The starting design is a nanobody modelled against a glutaredoxin domain-containing protein from Microthrixaceae. All structures and binding outcomes here are computed, and none has been measured.

Target sequence: MSDHHPPHAEAQSQDPAEVDDTERFVEFYWRPGCPFCMSLKHGLARAGIEMLPFNIWDDQRAADTVRSAAGGNETVPTVGFGGDFLVNPRPAEVLNLIATHDPEWAAELLGAETSKRRWFKRG

Starting nanobody: QVQLVETGGGLVQAGGSLRLSCAASGSTFSNYTMGWFRQAPGKEREFVATIRPRRGKTYYADSVKGRFTISRDNGKNMVYLQMHSLKPEDTAIYYCAAGPPGPRFTVESVYYWGQGTQVTVSS

A model of the two together, with the target as the first chain:
């Protein structure tokens, strides 16, 4: 009784709401002429955090997303990951958000930072 | 702003094939997850297929897996749904959808919808 499930069914059944977390980038909401946006972009790049950019002046829905996250204002930079958003964050806060949704990716990013600090602290 | 226009719908006999196309306009379209949903008469709109922005990973509802193939051409701002082995149960209005690259792609998370194209599969 009950051996009704094919042994290889796991390869064919994917719930679209359960997206594969191999997509390791953050949503980066910005606008032209925004110094905080440029500063955060640089900080995230140094931390090895890949970004998918959304220019809120070119994309009304991206602006709406920021407005919802920022309590009604179009405050940038704003970073999204895992369905959550951070308004005007520091890179460390973005890493914590990553850790909430993809702990393995966060651990890889922290490992790289720890290696850099050991290099600089050799004295 | 982003607009989505579907074409390629029509009447086809069971077992037949049909290819739907979705032309997208807008400046940051390549950064969105794209997908297809469908709505049969008297039923709620349901997920069919999605394709992610960076690696182009695809996900399918169990009911269409192995029969439908989603693809995208970011150079032409096009998304396609190739449908094979069509069944009367596939009869629906098919909607192209664009949404955030986050972990969920549901009716509630979609940013932009097309107007829809009718697919009718006769027995």
């Amino acid at each position: 009784m009950s051996d009704h499930h094919p042994p290889h069914a796991e390869a064919q059944s994917q719930d679209p709401a359960e997206v594969d977390d191999t997509e390791r980038f953050v949503e980066f909401y910005w606008r032209p002429g925004c110094p905080f946006c440029m500063s955060l972009k640089h900080g995230l790049a140094r931390a090895g955090i890949e970004m998918l950019p959304f220019n809120i002046w070119d994309d009304q829905r991206a602006a709406d997303t920021v407005r919802s996250a920022a309590g009604g204002n179009e405050t940038v930079p704003t970073v999204g990951f895992g369905g959550d958003f951070l308004v005007n964050p520091r890179p460390a806060e973005v890493l914590n958000l990553i850790a909430t949704h993809d702990p393995e990716w966060a651990a890889e990013l922290l490992g790289a930072e720890t290696s850099k600090r050991r290099w600089f602290k050799r004295g | 702003q982003v607009q989505l226009v579907e074409t390629g719908g029509g009447l086809v006999q069971a077992g037949g094939s049909l290819r739907l196309s979705c032309a997208a306009s807008g400046s940051t379209f390549s950064n969105y997850t794209m997908g297809w949903f469908r709505q049969a008469p008297g039923k709620e709109r349901e997920f069919v297929a999605t394709i992610r922005p960076r690696r182009g990973k695809t996900y399918y509802a169990d009911s269409v897996k192995g029969r439908f193939t989603i693809s995208r051409d970011n150079g032409k701002n096009m998304v396609y749904l190739q449908m094979h082995s069509l069944k009367p149960e596939d009869t629906a209005i098919y909607y192209c959808a664009a949404g955030p690259p986050g972990p969920r792609f549901t009716v509630e998370s979609v940013y932009y919808w097309g107007q829809g194209t009718q697919v009718t599969v006769s027995s």

Numbering runs sequentially along each chain, not by an antibody scheme. In the binder's CDR1 loop, N31 and Y32 rest on target F54. In CDR2, R52 and R54 form salt bridges with target E23 and E50, respectively. In CDR3, P101 lies across target F25, E27, L52 and F54, while Y111 and Y112 meet the helix bearing target R61. This design is the first lead, and each variant is made from the current lead and compared with it.

What happens when the binder receives N31I and R52N together?

Result: The pair is predicted to impair binding and is dropped. Binder N31 hydrogen-bonds to the backbone of target P53, and binder R52 pairs with target E23. Neither replacement offers the same chemistry, but the variant cannot be placed reliably, and the two effects cannot be separated here.

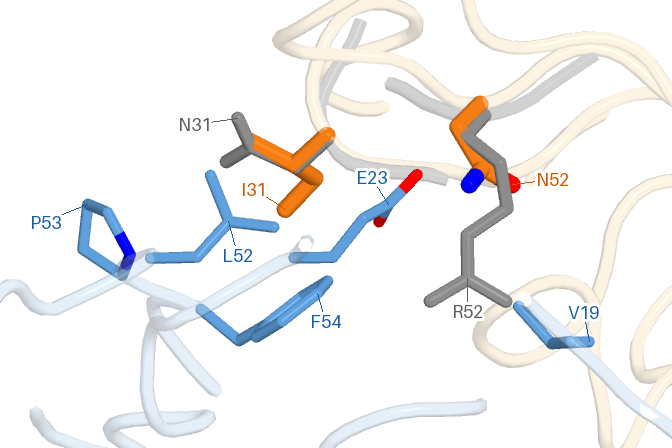
N31I and R52N laid onto the earlier pose near target V19, E23, P53 and F54, with old side chains gray, new ones orange and target residues blue. Throughout, dashed lines are the polar contacts of just the one model drawn; only those that persist from model to model count as bonds in the text.

How do P100R and F105Y fare in CDR3?

Result: They are expected to help, and the variant becomes the current lead. Binder P100 only grazes target E27, whereas R100 forms a salt bridge with it. Neither ring at binder position 105 holds a lasting contact. Charge pairing is a plausible contributor, but the pose shifts and neither mutation can claim sole credit.

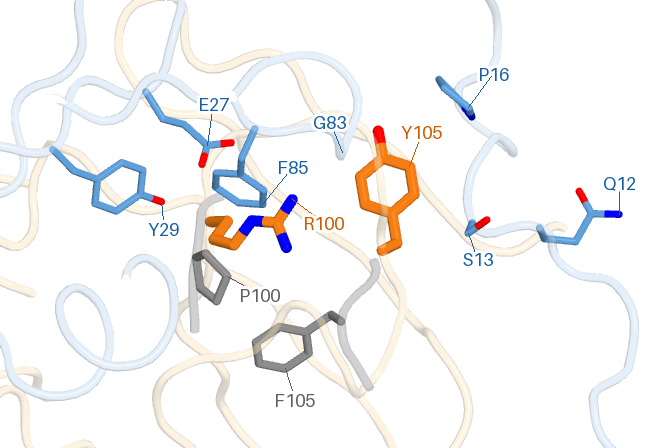
P100R and F105Y, with target residues including P16, E27, Y29 and F85.

What does Y59I do in CDR2?

Result: Predicted binding is about the same, so the lead stays. Binder Y59 just brushes target T22, and isoleucine finds no consistent partner, suggesting that there is little to lose.

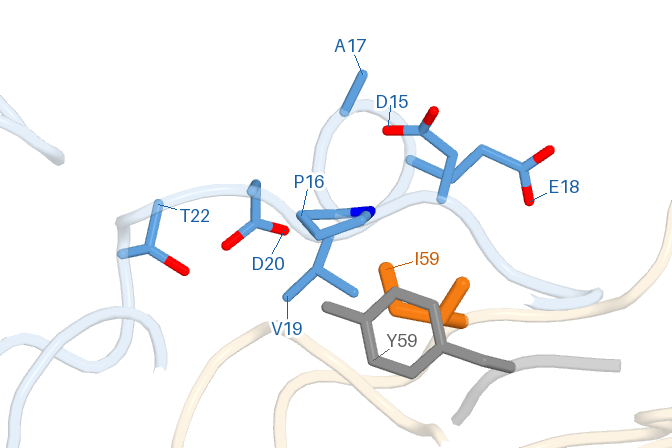
Y59I beside target D15 through D20 and T22.

What follows from combining R55N with Y111D?

Result: No clear change in binding is predicted, and neither mutation is kept. Binder position 55 trades a salt bridge with target E50 for packing and a backbone hydrogen bond to target E23. Binder D111 holds target R61 but lacks tyrosine's hydrogen bonds to target Y29 and T65. The mutations could each be neutral or could cancel out.

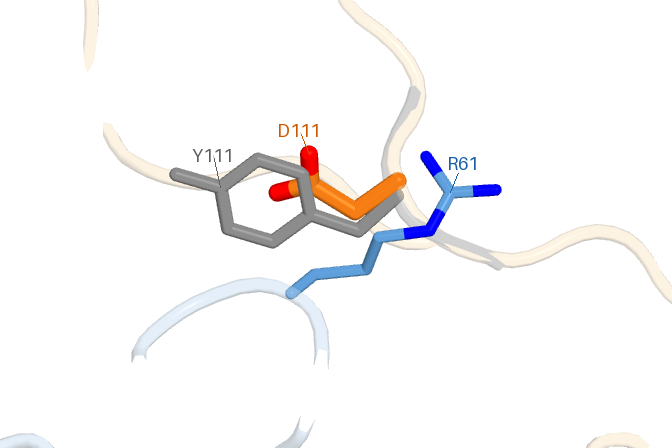
Y111D near target R61, with the old binder laid onto the new pose.

How does R54K affect the CDR2 interface?

Result: Binding is expected to stay level, and the lead is unchanged. Lysine preserves the salt bridge with target E50 and the packing against target F25 and L52. That may be enough, even without arginine's hydrogen bond to the backbone of target M51.

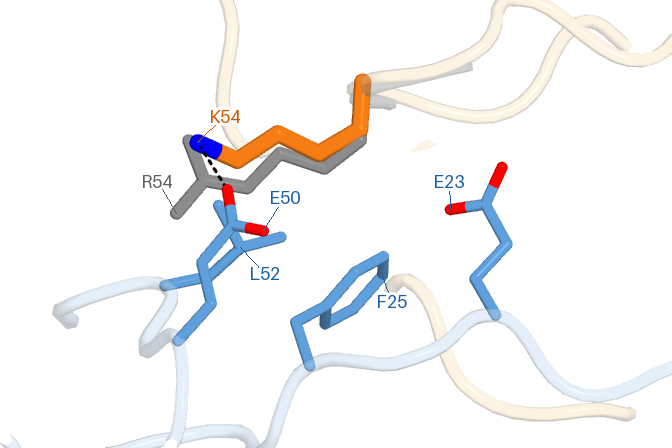
R54K among target E23, F25, E50 and L52, with the old binder laid onto the new pose.

What is the effect of Y32F in CDR1?

Result: This mutation is expected to hurt and is set aside. Binder Y32 lies against target F54 and hydrogen-bonds to target D59. Phenylalanine lacks only the hydroxyl, which suggests that this bond matters, although the variant's pose is uncertain.

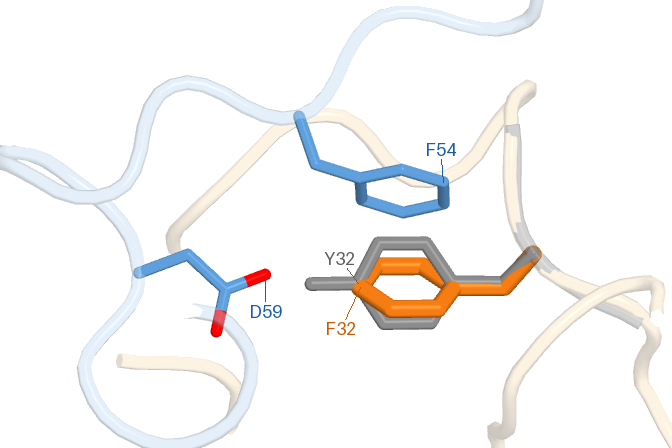
Y32F laid onto the earlier pose beside target F54 and D59.

How does Y59L compare with the current lead?

Result: The two are predicted to bind similarly, so tyrosine stays. In a shifted pose, leucine exchanges a faint contact with target T22 for packing against target H5, and binder K57 gains a salt bridge with target D20. New contacts need not bring a net benefit.

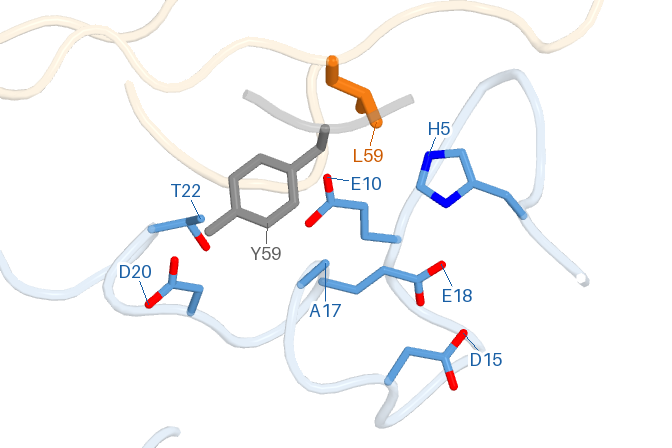
Y59L with target residues including H5, D20 and T22.

What comes of Y112N in CDR3?

Result: It is predicted to impair binding and is not kept. Binder Y112 hydrogen-bonds to target D59 and leans on target R61, while asparagine hardly reaches D59. The shorter side chain probably cannot do both jobs.

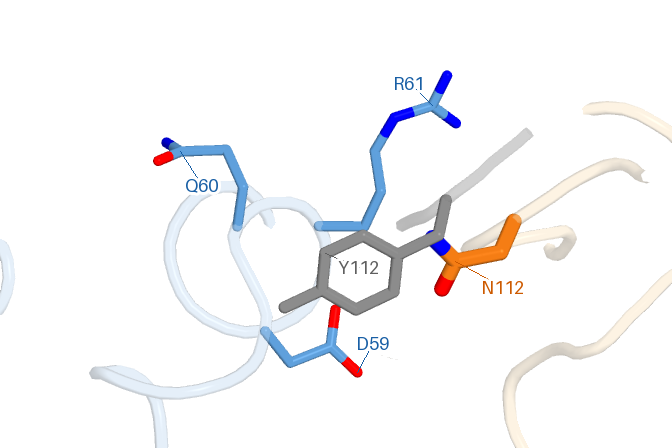
Y112N beside target D59, Q60 and R61.

What does R52N do alone?

Result: Predicted binding barely moves, and the lead stands. The salt bridge and packing with target E23 disappear, so they seem dispensable in this lead. Suspicion for the first variant's setback therefore falls on N31I.

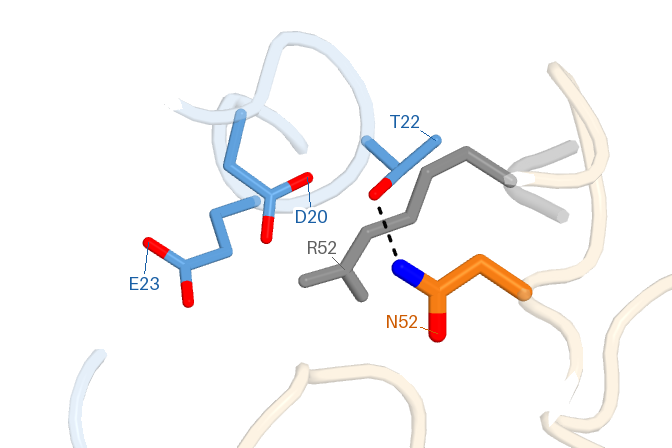
R52N near target D20, T22 and E23.

What happens with Y32E and K57D together?

Result: The pair is expected to hurt badly and is discarded. In the lead, binder Y32 contacts target F54 and D59, and binder K57 rests on target T22. No dependable pose emerges for the variant. Repulsion is a reasonable guess, since both new carboxylates would lie near acidic target residues, but neither mutation is isolated.

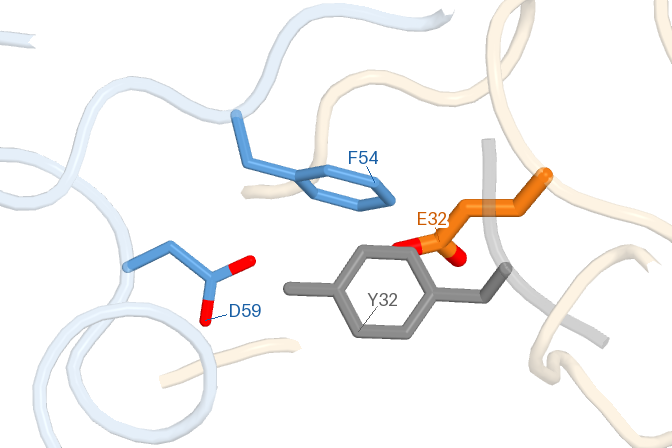
Y32E with target F54 and D59.

How does Y111N fare beside the target's helix?

Result: It is predicted to improve binding greatly, and joins P100R and F105Y in the current lead. Asparagine keeps the packing and backbone hydrogen bond to target R61 but gives up target Y29, A62 and T65. As the pose shifts, binder T28 gains a hydrogen bond to target D59, and binder Y112 gains one to the backbone of target R61. A smaller, neutral residue may let its neighbours settle better. The earlier aspartate is similar in size, but its charge and the accompanying R55N cloud the comparison.

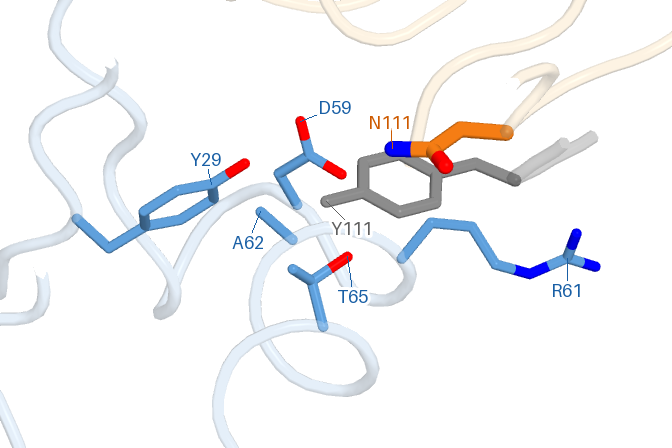
Y111N among target Y29, D59, R61, A62 and T65.

What do Y59K and P101F do in combination?

Result: They are predicted to impair binding, so both are dropped. Binder P101 fits against target F25, E27, L52 and F54, whereas phenylalanine only skims target E23 and E27. Binder position 59 also loses its contact with target V19. A poor fit for the bulky ring seems likely, though Y59K may contribute.

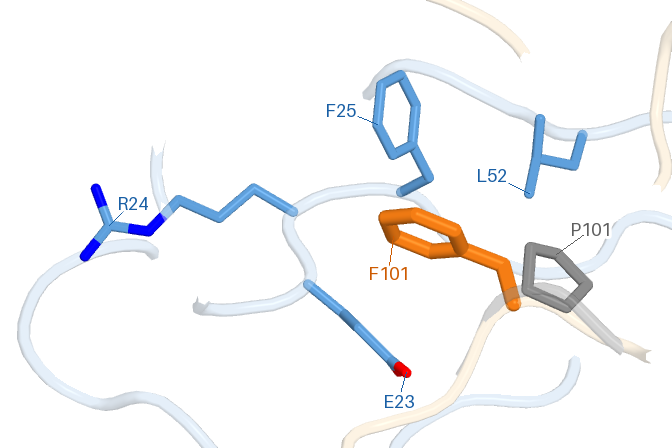
P101F near target E23, R24, F25 and L52, with the old binder laid onto the new pose.

What does Y112N do now that binder N111 is its neighbour?

Result: It is expected to hurt severely, and tyrosine stays. Asparagine still touches target R61 but loses the hydrogen bonds to target D59 and the R61 backbone, along with packing against D59. Tyrosine does more in this lead, which may explain the larger penalty.

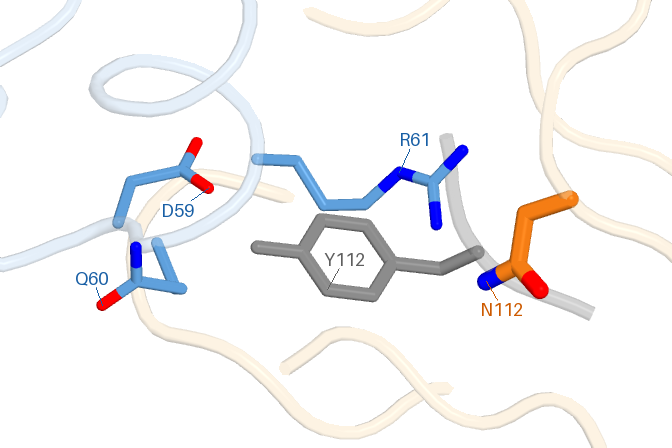
Y112N with target D59, Q60 and R61.

How do N31Y and R54K fare together?

Result: The pair is predicted to impair binding sharply and is not adopted. In the lead, binder N31 nestles against target L52 and F54 while bonding to the target's P53 backbone, and binder R54 engages target E50, M51 and L52. The variant's placement is unresolved. Because R54K alone is neutral in an earlier lead, N31Y is the likelier cause.

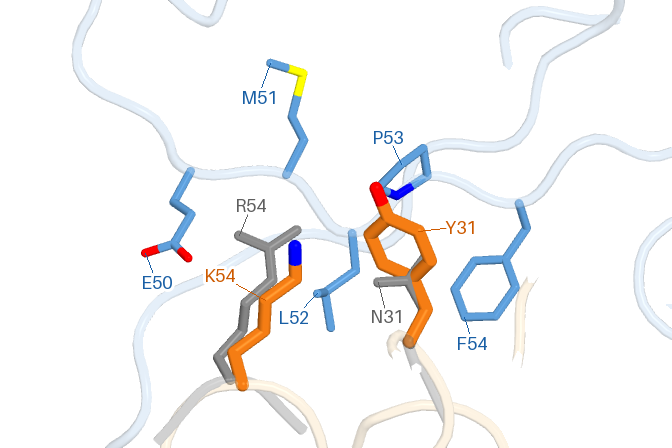
N31Y and R54K laid onto the earlier pose along target E50 through F54.

What is the effect of N31I by itself?

Result: It is expected to hurt greatly, so asparagine remains. There is no trustworthy pose to inspect, but isoleucine's side chain cannot hydrogen-bond to the backbone of target P53. Hydrophobicity alone apparently does not suit this site, despite target L52 and F54 nearby.

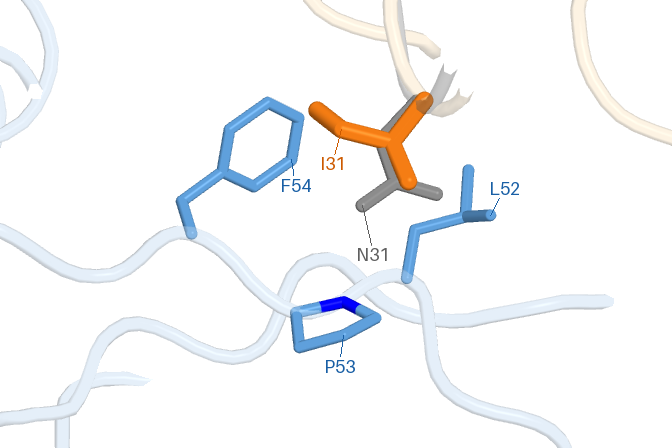
N31I laid onto the earlier pose beside target L52, P53 and F54.

What follows from P103G in CDR3?

Result: The mutation is predicted to improve binding and enters the current lead. Proline's backbone hydrogen bond with target V19 goes, and glycine only lightly touches target F81 and G82. However, the backbone of binder G102 gains hydrogen bonds to target E27 and the target's G82 backbone. Added flexibility probably lets the loop reach these partners.

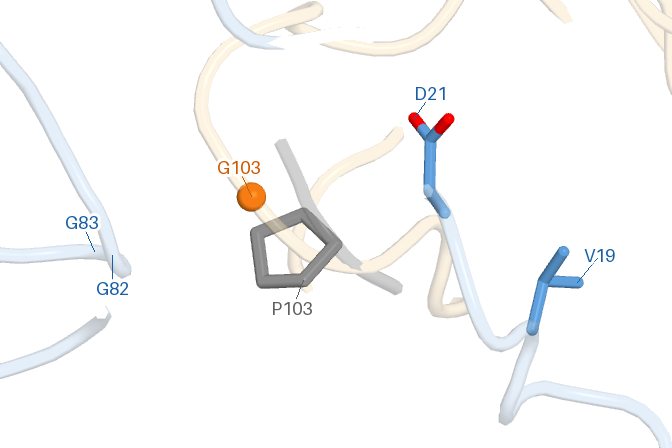
P103G near target V19, D21, G82 and G83.

What happens when Y105F restores the starting residue?

Result: The reversal is expected to hurt considerably, and tyrosine is retained. Both rings make only glancing contact around target A17, so direct contacts do not explain the loss. The effect may be indirect: the pose shifts, binder R52 and R54 lose hydrogen bonds to the target's backbone, and binder R55 loses its salt bridge with target E50.

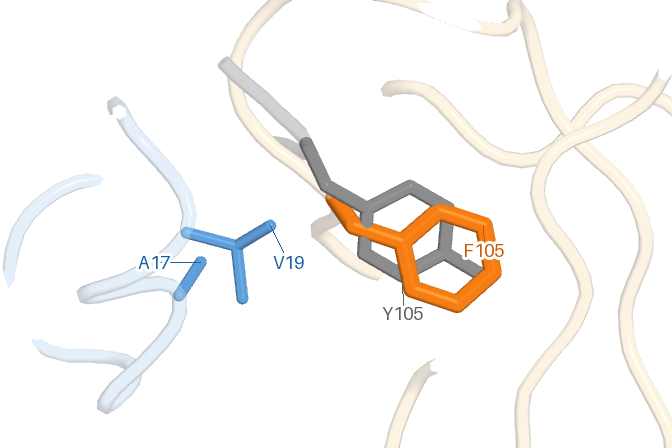
Y105F beside target A17 and V19.

How does N31H compare with the current lead?

Result: Histidine is predicted to impair binding strongly and is not kept. It preserves asparagine's packing against target L52 and F54 and the bond to the target's P53 backbone. Its bulk may instead displace the binder, since the shifted pose separates binder T28 from target D59 and binder P53 from target L52.

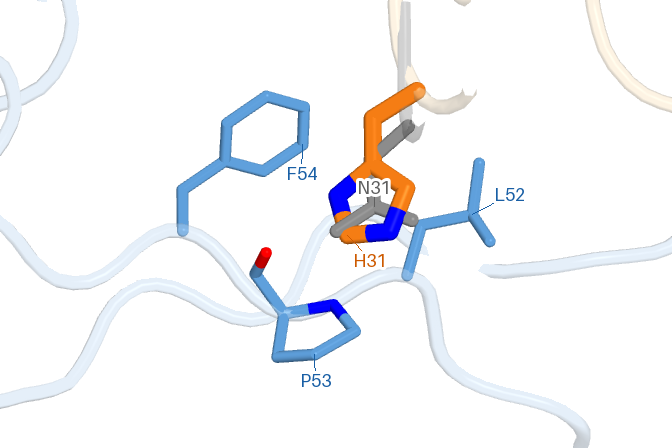
N31H against target L52, P53 and F54.

The best design overall carries P100R, P103G, F105Y and Y111N, and is predicted to bind far better than the start.

Final sequence: QVQLVETGGGLVQAGGSLRLSCAASGSTFSNYTMGWFRQAPGKEREFVATIRPRRGKTYYADSVKGRFTISRDNGKNMVYLQMHSLKPEDTAIYYCAAGRPGGRYTVESVNYWGQGTQVTVSS

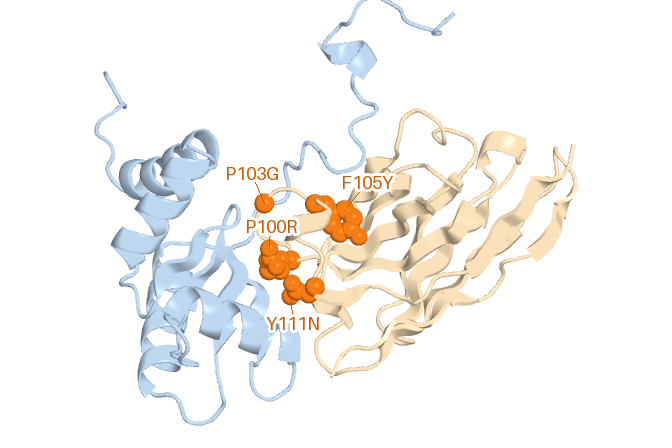
The final complex, with the target pale blue, the binder pale orange and side chains that differ from the start as orange spheres.

The predictions favor a binder that covers target L52 and F54 and makes polar contacts around them. Binder N31, Y32 and Y112 appear to carry the interface. Position 31 suits a compact amide that bonds to the target's backbone, while positions 32 and 112 suit tyrosines that both pack and hydrogen-bond to target D59. Binder P101 also seems worth keeping, though it is changed only in a pair.

Elsewhere on the binder, the predictions favor small, neutral asparagine at 111, flexible glycine at 103 and tyrosine at 105. Positive side chains at 54 and 100 complement target E50 and E27, although the benefit of R100 is never isolated. Binder positions 52 and 59 tolerate the single mutations tried. The changes to avoid are bulky or hydrophobic residues at 31, removing the hydroxyl at 32 or 105, shortening 112 and, less certainly, adding a large ring at 101 or negative charge facing the target's acidic residues.